Engineer: This site on a bacterial SDR family NAD(P)-dependent oxidoreductase mixes hydrophobic side chains, charged groups and exposed backbone. How does a 63-residue minibinder satisfy all three?

The target is: MTTTTEDRPTSHPPLTGTSALVTGGSRGIGAAIARRLAADGADVALTYVSAEERAKEVAEDIRALGRRALAIRADSASPTEPVEAVHRTAREFGRLDILVNNAGIFPAGPLEELTPDTIDRALAVHVRAALLAAQAAAGHMRAGGRIVTIGSNLADRVPRSGITLYAASKSALNGLTKGLARDLGPRGITANLVHPGSTDTDMNPADSDRADGQRALTALGRYGTPEGIAATVAHLVHPDAGGTTGAAFTVDAGANA

The starting binder is: SRFVVLNLDNDQEAENIIAELLDLMARGETEAGEKVRAEGRAMAQSYEPADRAQILAALEKIR

The two are predicted to dock like this:
Amino acid sequence: MTTTTEDRPTSHPPLTGTSALVTGGSRGIGAAIARRLAADGADVALTYVSAEERAKEVAEDIRALGRRALAIRADSASPTEPVEAVHRTAREFGRLDILVNNAGIFPAGPLEELTPDTIDRALAVHVRAALLAAQAAAGHMRAGGRIVTIGSNLADRVPRSGITLYAASKSALNGLTKGLARDLGPRGITANLVHPGSTDTDMNPADSDRADGQRALTALGRYGTPEGIAATVAHLVHPDAGGTTGAAFTVDAGANA
Amino acid sequence: SRFVVLNLDNDQEAENIIAELLDLMARGETEAGEKVRAEGRAMAQSYEPADRAQILAALEKIR
């Protein structure tokens, strides 16, 4: 008897039977990731702080694909709400396989106007929340678990003034990711980092000299897209990607090259 | 104070406009900065009211 008759259906989406949490999943890159993981077969929870209607739209898109969805209000500046979102996802879906740390803020301005409260908030959102969510998620994960954190290409190159805190807090994610890879690798859990650059939206992307000038600075002569970032995340969470851990992937159309 | 904090979960379009405005104004390129501010105001109209409000407030703080 030949083995060409498959033991299993040949049309399984690659993440079928898994569940994911995407923080900051109501807009932009986070929404694109949430939709992509659902298209690939995962049940998906997403967090938001203020964009409830957008979060409901993303959740409805996920449900339309035949997946379960949760929209969870959780502020990443809180020491407890990111952890609670992890636990709720695991309880509601019965498992947690994929954590995407995407929630973020953009603190920017003159260095002399930076305050300790703003510093603490950026570190809480970008670093502490990602680490606490990873700690909680690892408690639910088994071998094959996936942690992906969203950084910024500004972690590795700072081309303009006014973004010291942002760049420093995003750069900290390089060390966080390597540390998680070492701590969780023995359990077969991977931890990786994606550094996006500027992305285009569907709004009139050809309409200004400003945008044309910025695109010309990239190696590709164009910005990326939120869907392009999501494609890299989808690769890193794929069952076949278990050999990639502790790595950082800059997806910025070559702006930093 | 010209320091701003956008809470938009890595909204690259809004962040890009704010970063460019900050850089232009810091370099004294106010005419180019005012063009970027006008683009930012137009872009903000596609956002939900709370997000629009924080983008517009950030644009107005940067001089």
């Amino acid at each position: 008897m030949t083995t060409t008759t498959e033991d299993r259906p040949t049309s399984h989406p690659p993440l079928t039977g898994t569940s994911a949490l995407v923080t900051g999943g109501s807009r932009g890159i986070g929404a694109a990731i949430a939709r992509r993981l659902a298209a690939d077969g995962a049940d998906v929870a997403l967090t938001y702080v203020s964009a409830e209607e957008r979060a409901k739209e993303v959740a409805e898109d996920i449900r339309a694909l035949g997946r379960r969805a949760l929209a969870i209000r959780a502020d990443s500046a809180s020491p407890t709400e990111p952890v609670e979102a992890v636990h709720r996802t695991a309880r509601e879906f019965g498992r947690l396989d994929i954590l995407v740390n995407n929630a973020g803020i953009f603190p920017a301005g003159p260095l002399e106007e930076l305050t300790p409260d703003t510093i603490d908030r950026a570190l809480a959102v970008h670093v502490r929340a990602a680490l606490l969510a990873a700690q909680a998620a690892a408690g639910h994960m088994r071998a094959g678990g996936r942690i992906v954190t969203i950084g910024s290409n500004l972690a590795d190159r700072v081309p303009r003034s006014g973004i010291t805190l942002y760049a420093a807090s995003k750069s900290a994610l390089n060390g966080l990711t390597k540390g998680l890879a070492r701590d969780l690798g023995p359990r077969g859990i991977t931890a990786n980092l994606v550094h996006p650059g500027s992305t285009d939206t569907d709004m009139n992307p050809a309409d200004s000299d400003r945008a044309d000038g910025q695109r010309a600075l990239t190696a590709l002569g164009r910005y990326g897209t939120p869907e392009g970032i999501a494609a890299t995340v989808a690769h890193l969470v794929h069952p076949d990607a278990g050999g990639t851990t502790g790595a950082a992937f800059t997806v910025d159309a070559g702006a930093n090259a | 104070s010209r320091f701003v904090v956008l809470n938009l979960d890595n909204d690259q379009e809004a962040e890009n406009i704010i970063a460019e405005l900050l850089d232009l104004m810091a370099r004294g390129e106010t005419e180019a900065g005012e063009k970027v501010r006008a683009e930012g105001r137009a872009m903000a109209q596609s956002y939900e009211p709370a997000d629009r409000a924080q983008i517009l407030a950030a644009l107005e703080k940067i001089r």

Analyst: It lays a strand along target Phe106 to Ala108, with a loop and helices alongside. Every structure and binding effect here is inferred by computation, not observed.

Engineer: What do the binder changes D9E and N10Y do?

Analyst: The design scores far below the start. Binder Glu9 loses Asp9's salt bridge to target Arg27 and backbone bond to Gly104. Binder Tyr10 reaches target Ile29, Ile150 and Pro196 but gives up hydrogen bonds to Asn102 and Lys170. The new contacts apparently cannot replace that polar network.

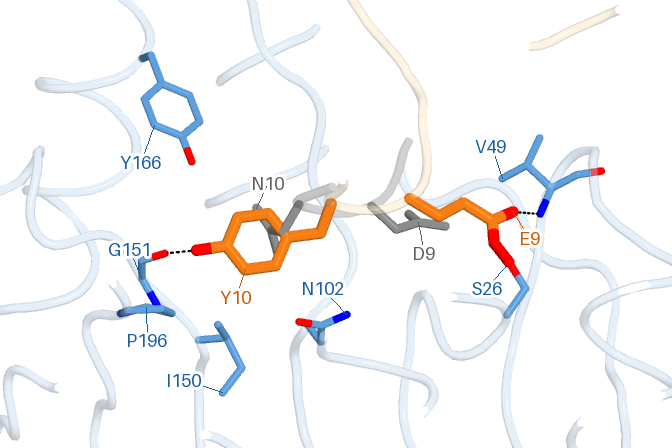
N10Y and D9E near target Ser26, Asn102 and Ile150, with old side chains gray, new ones orange and target residues blue. Throughout, dashed lines are the polar contacts of just the one model drawn; some don't hold up in repeat predictions, and the text doesn't count them.

Engineer: And V4I with D23Y?

Analyst: Predicted affinity is lower. Binder Ile4 keeps its backbone bond to target Ala108, and binder Tyr23 still meets target Arg160. Losing a negative charge beside that arginine may matter, but the contacts offer no clear explanation.

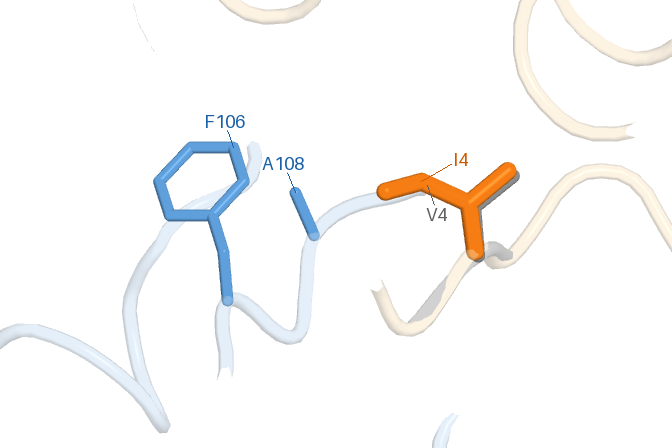
V4I beside target Phe106 and Ala108.

Engineer: What about E13G and L22Y, in the first helix?

Analyst: This design is predicted to bind better and becomes the parent sequence. Binder Gly13 gives up contact with target Thr201. Where binder Leu22 touched target Ala108 and Gly109, Tyr22 spans Gly109, Pro110, Ser161 and Gly162. A flat ring plausibly suits these glycine-containing loops, though neither change is isolated.

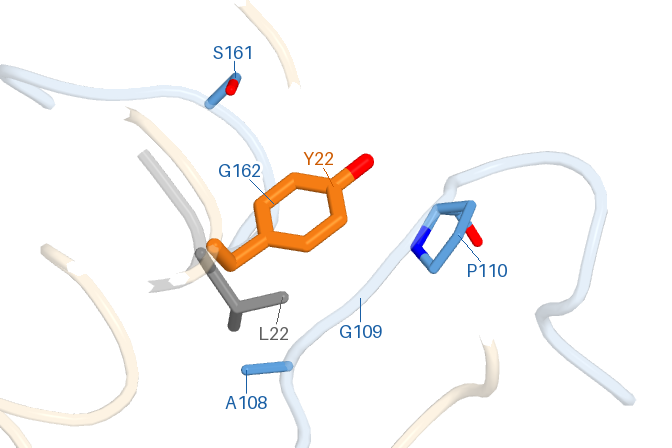
L22Y among target Gly109, Pro110, Ser161 and Gly162.

Engineer: How do V4M and Y22T compare?

Analyst: They score below the parent sequence. Binder Met4 retains the contacts with target Ala108, but binder Thr22 only grazes the loops that tyrosine covered. It is probably too short to bridge them.

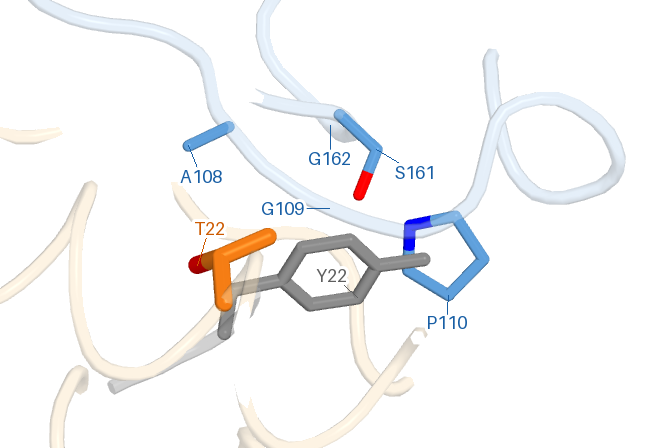
Y22T with target Gly109, Pro110, Ser161 and Gly162.

Engineer: What happens with D23L and E39K?

Analyst: Predicted affinity is much lower. In the parent sequence, binder Asp23 touches target Arg160 and hydrogen-bonds to Ser161, while binder Glu39 bonds to target Ser208 and pairs with Arg210. Neither replacement holds a steady contact. Leucine offers no side-chain hydrogen bonds, and lysine would be expected to repel arginine.

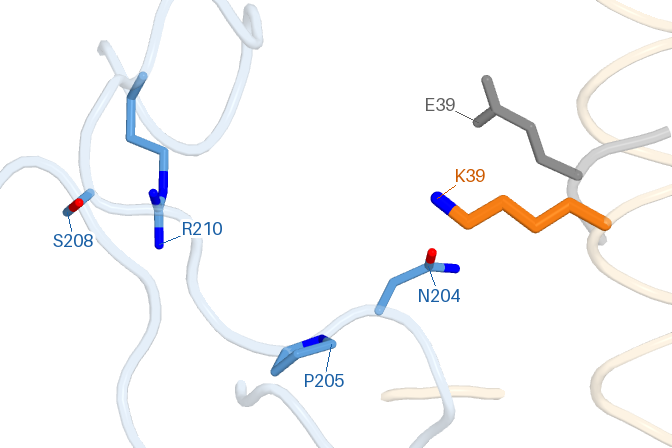
E39K near target Ser208 and Arg210.

Engineer: And N10A with D11W, in the loop?

Analyst: The design is predicted to bind far worse. Binder Trp11 reaches target Tyr166, where Asp11 only brushed Arg27. However, binder Ala10 loses the bonds to target Asn102 and Lys170, and binder Asp9 lets go of target Gly104, suggesting a wider disturbance of the loop.

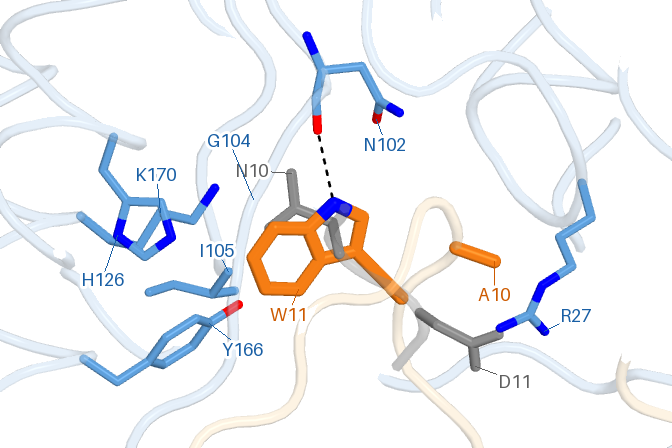
N10A and D11W near target Asn102, Tyr166 and Lys170, with the old binder overlaid on the new pose.

Engineer: What follows from L6A and S46A?

Analyst: Lower predicted affinity. Binder Ala6 keeps the backbone bond to target Phe106 but loses leucine's hydrophobic contact with it. Binder Ala46 gains a contact with target Met203. Strand pairing seems to benefit from side-chain packing too.

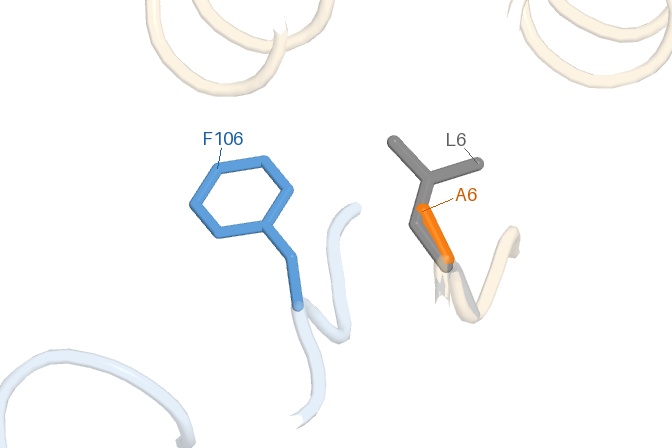
L6A beside target Phe106.

Engineer: How about D11E and Y22R?

Analyst: The pair scores well below the parent sequence. Binder Glu11 remains marginal, now skimming target Thr201. Binder Arg22 hydrogen-bonds to target Ser161 but loses Pro110, and binder Asp23 loses its own bonds to Ser161. Length alone probably cannot substitute for the ring.

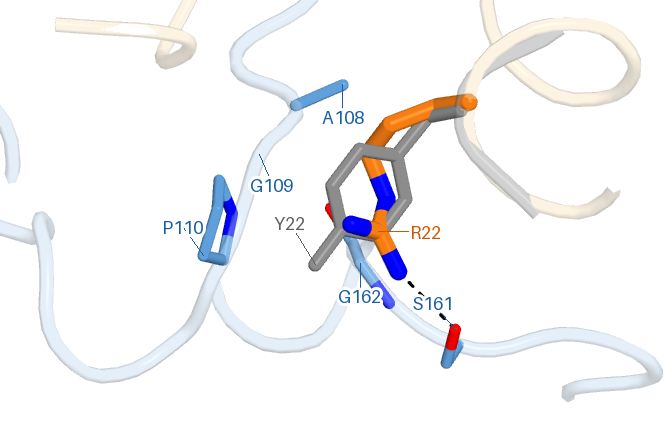
Y22R among target Ala108, Gly109, Pro110 and Ser161.

Engineer: What do N16P and R41M do?

Analyst: Predicted affinity is higher, and both are carried into the parent sequence. Binder Pro16 rests against target Ser198, replacing asparagine's hydrogen bond, while binder Gln12 gains a backbone bond to target Thr199. Proline near the helix's beginning may settle the adjoining loop. Binder position 41 has no steady target contact before or after, but its contribution cannot be separated.

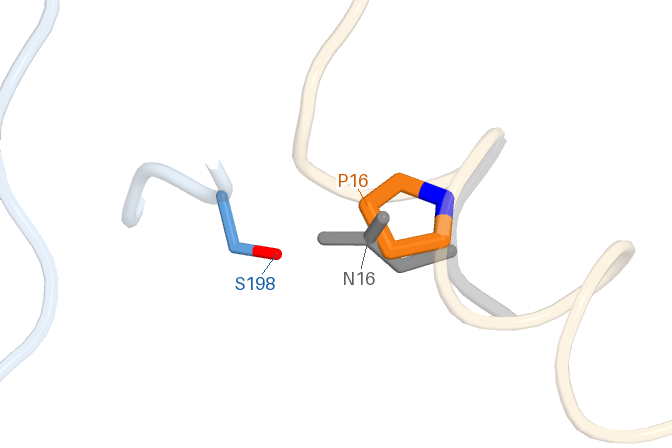
N16P beside target Ser198.

Engineer: And Q12M with E48Q?

Analyst: The design scores about level with the parent sequence, which stays. Binder Met12 keeps the backbone bond to target Thr199 and adds contacts with Ser152 and Pro196. Binder Gln48 still touches target Arg54 and removes a like charge near Glu57. Neither apparent advantage yields a net gain.

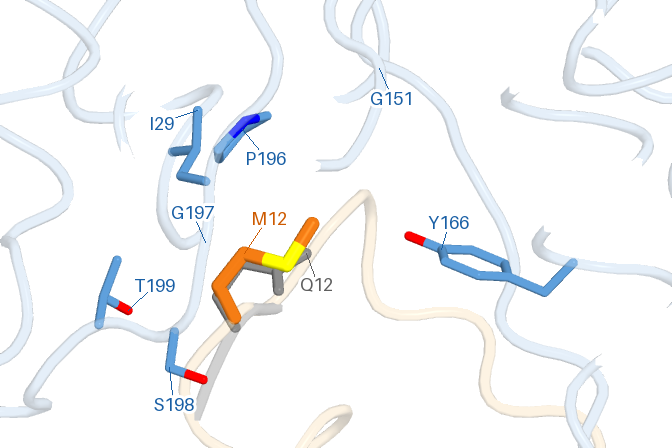
Q12M near target Pro196, Gly197, Ser198 and Thr199.

Engineer: What about V5A and V36L?

Analyst: That design is predicted to bind worse. Binder Ala5 still touches target Pro107 but no longer reaches Ile105, while binder Leu36 meets target Arg210 as valine did. Thinner hydrophobic packing along the strand is a likely cost.

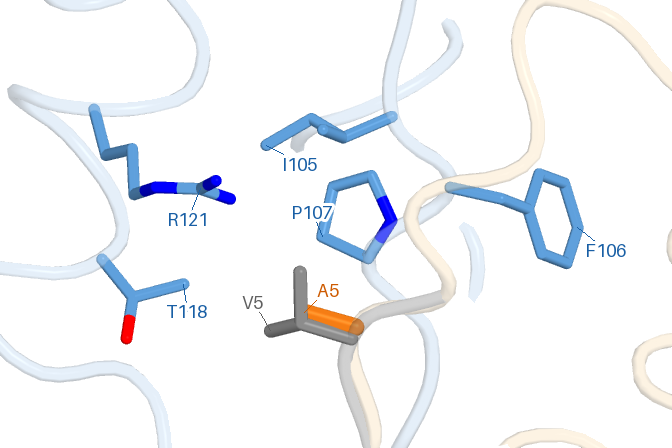
V5A beside target Ile105 and Pro107.

Engineer: How do A19V and V36W fare?

Analyst: They score below the parent sequence. Binder Val19 adds target Arg160 and Ile163 to its Phe106 contact, and binder Trp36 adds target Ala211 to Arg210. Elsewhere, binder Asp51 loses a salt bridge to target Arg54, while binder Glu20 gains one to Arg160. Extra bulk may shift the fit, but these contacts leave the cause open.

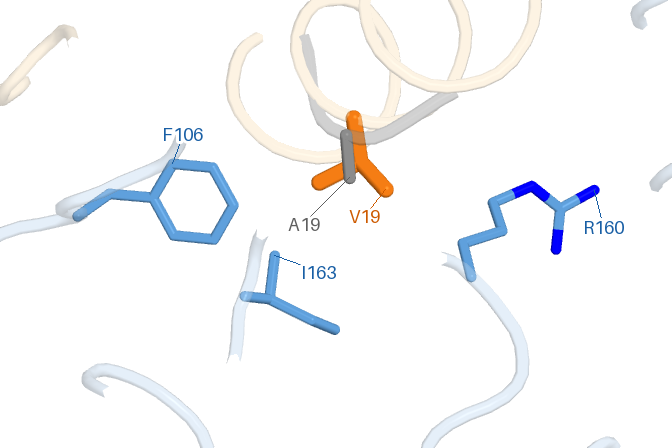
A19V among target Phe106, Arg160 and Ile163.

Engineer: And N10R with V36Y?

Analyst: Predicted affinity is far lower. Binder Arg10 hydrogen-bonds to target Tyr166 and the backbone of Asn102 and Gly151, but puts a positive charge beside Lys170, formerly a bonding partner. Binder Tyr36 still contacts target Arg210. Repulsion and crowding around the arginine at position 10 are plausible causes.

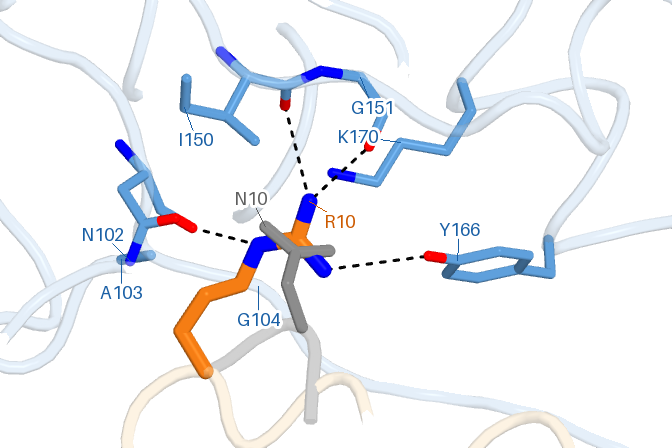
N10R near target Asn102, Gly151, Tyr166 and Lys170.

Engineer: What comes of E15F and S46T?

Analyst: The design is predicted to bind worse. Binder Phe15 contacts target Phe106, as glutamate already did, and binder Thr46 stays peripheral. Binder Asp9 loses a hydrogen bond to target Gly104, so the nearby loop may be disturbed.

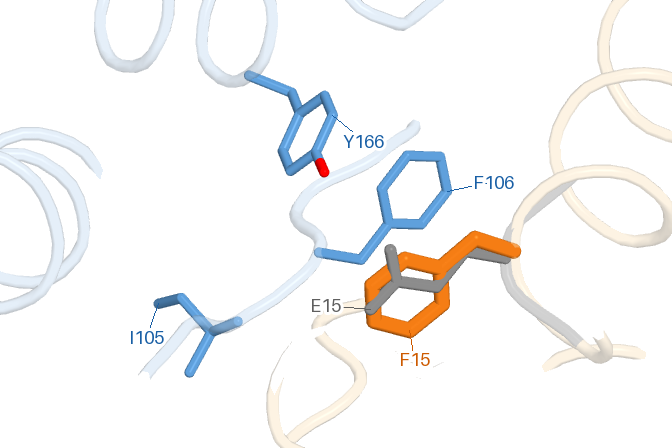
E15F near target Ile105, Phe106 and Tyr166.

Engineer: And R2Y with I18L?

Analyst: This design scores far below the parent sequence. Binder Tyr2 preserves the contact with target Pro110 and backbone bond to Glu113, though it removes a positive charge there. Binder Leu18 scarcely reaches target Phe106, and binder Leu6 loses its packing against that residue too. Isoleucine's branching may help organize this cluster.

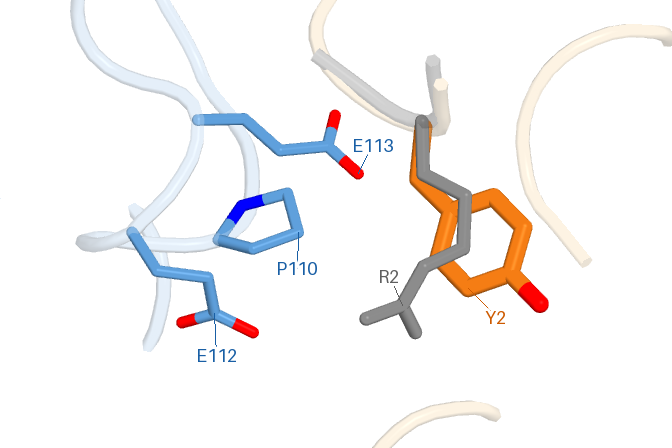
R2Y near target Pro110, Glu112 and Glu113.

Engineer: Which design is best overall?

Analyst: The one carrying E13G, N16P, L22Y and R41M. It is predicted to bind better than the start, with a confidently modelled interface.

Its sequence is: SRFVVLNLDNDQGAEPIIAELYDLMARGETEAGEKVRAEGMAMAQSYEPADRAQILAALEKIR

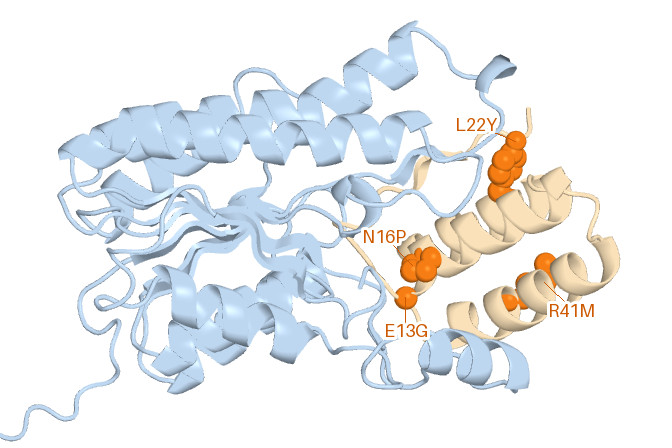
The final complex, with the target pale blue, the binder pale orange and side chains differing from the start as orange spheres.

Engineer: So what does this target want from a binder?

Analyst: The changes came in pairs, so individual preferences are inferences. The predictions favor a strand bonded through binder Val4 and Leu6 to target Ala108 and Phe106, with hydrophobic support from binder Phe3, Val5 and Ile18. They favor short polar side chains in the binder loop: Asp9 for target Arg27 and Gly104, and Asn10 for target Asn102 and Lys170. Every design replacing Asn10 scores far below its parent sequence.

In the binder helices, they favor proline at 16, an aromatic ring at 22 across target Pro110 and Gly162, and acids at 20, 23 and 39 facing target Arg160, Ser161 and Arg210. They disfavor trimming the strand's hydrophobic side chains, placing positive charge beside target Lys170 or Arg210, and adding bulk at binder positions 15, 19 or 36 merely to gain contact.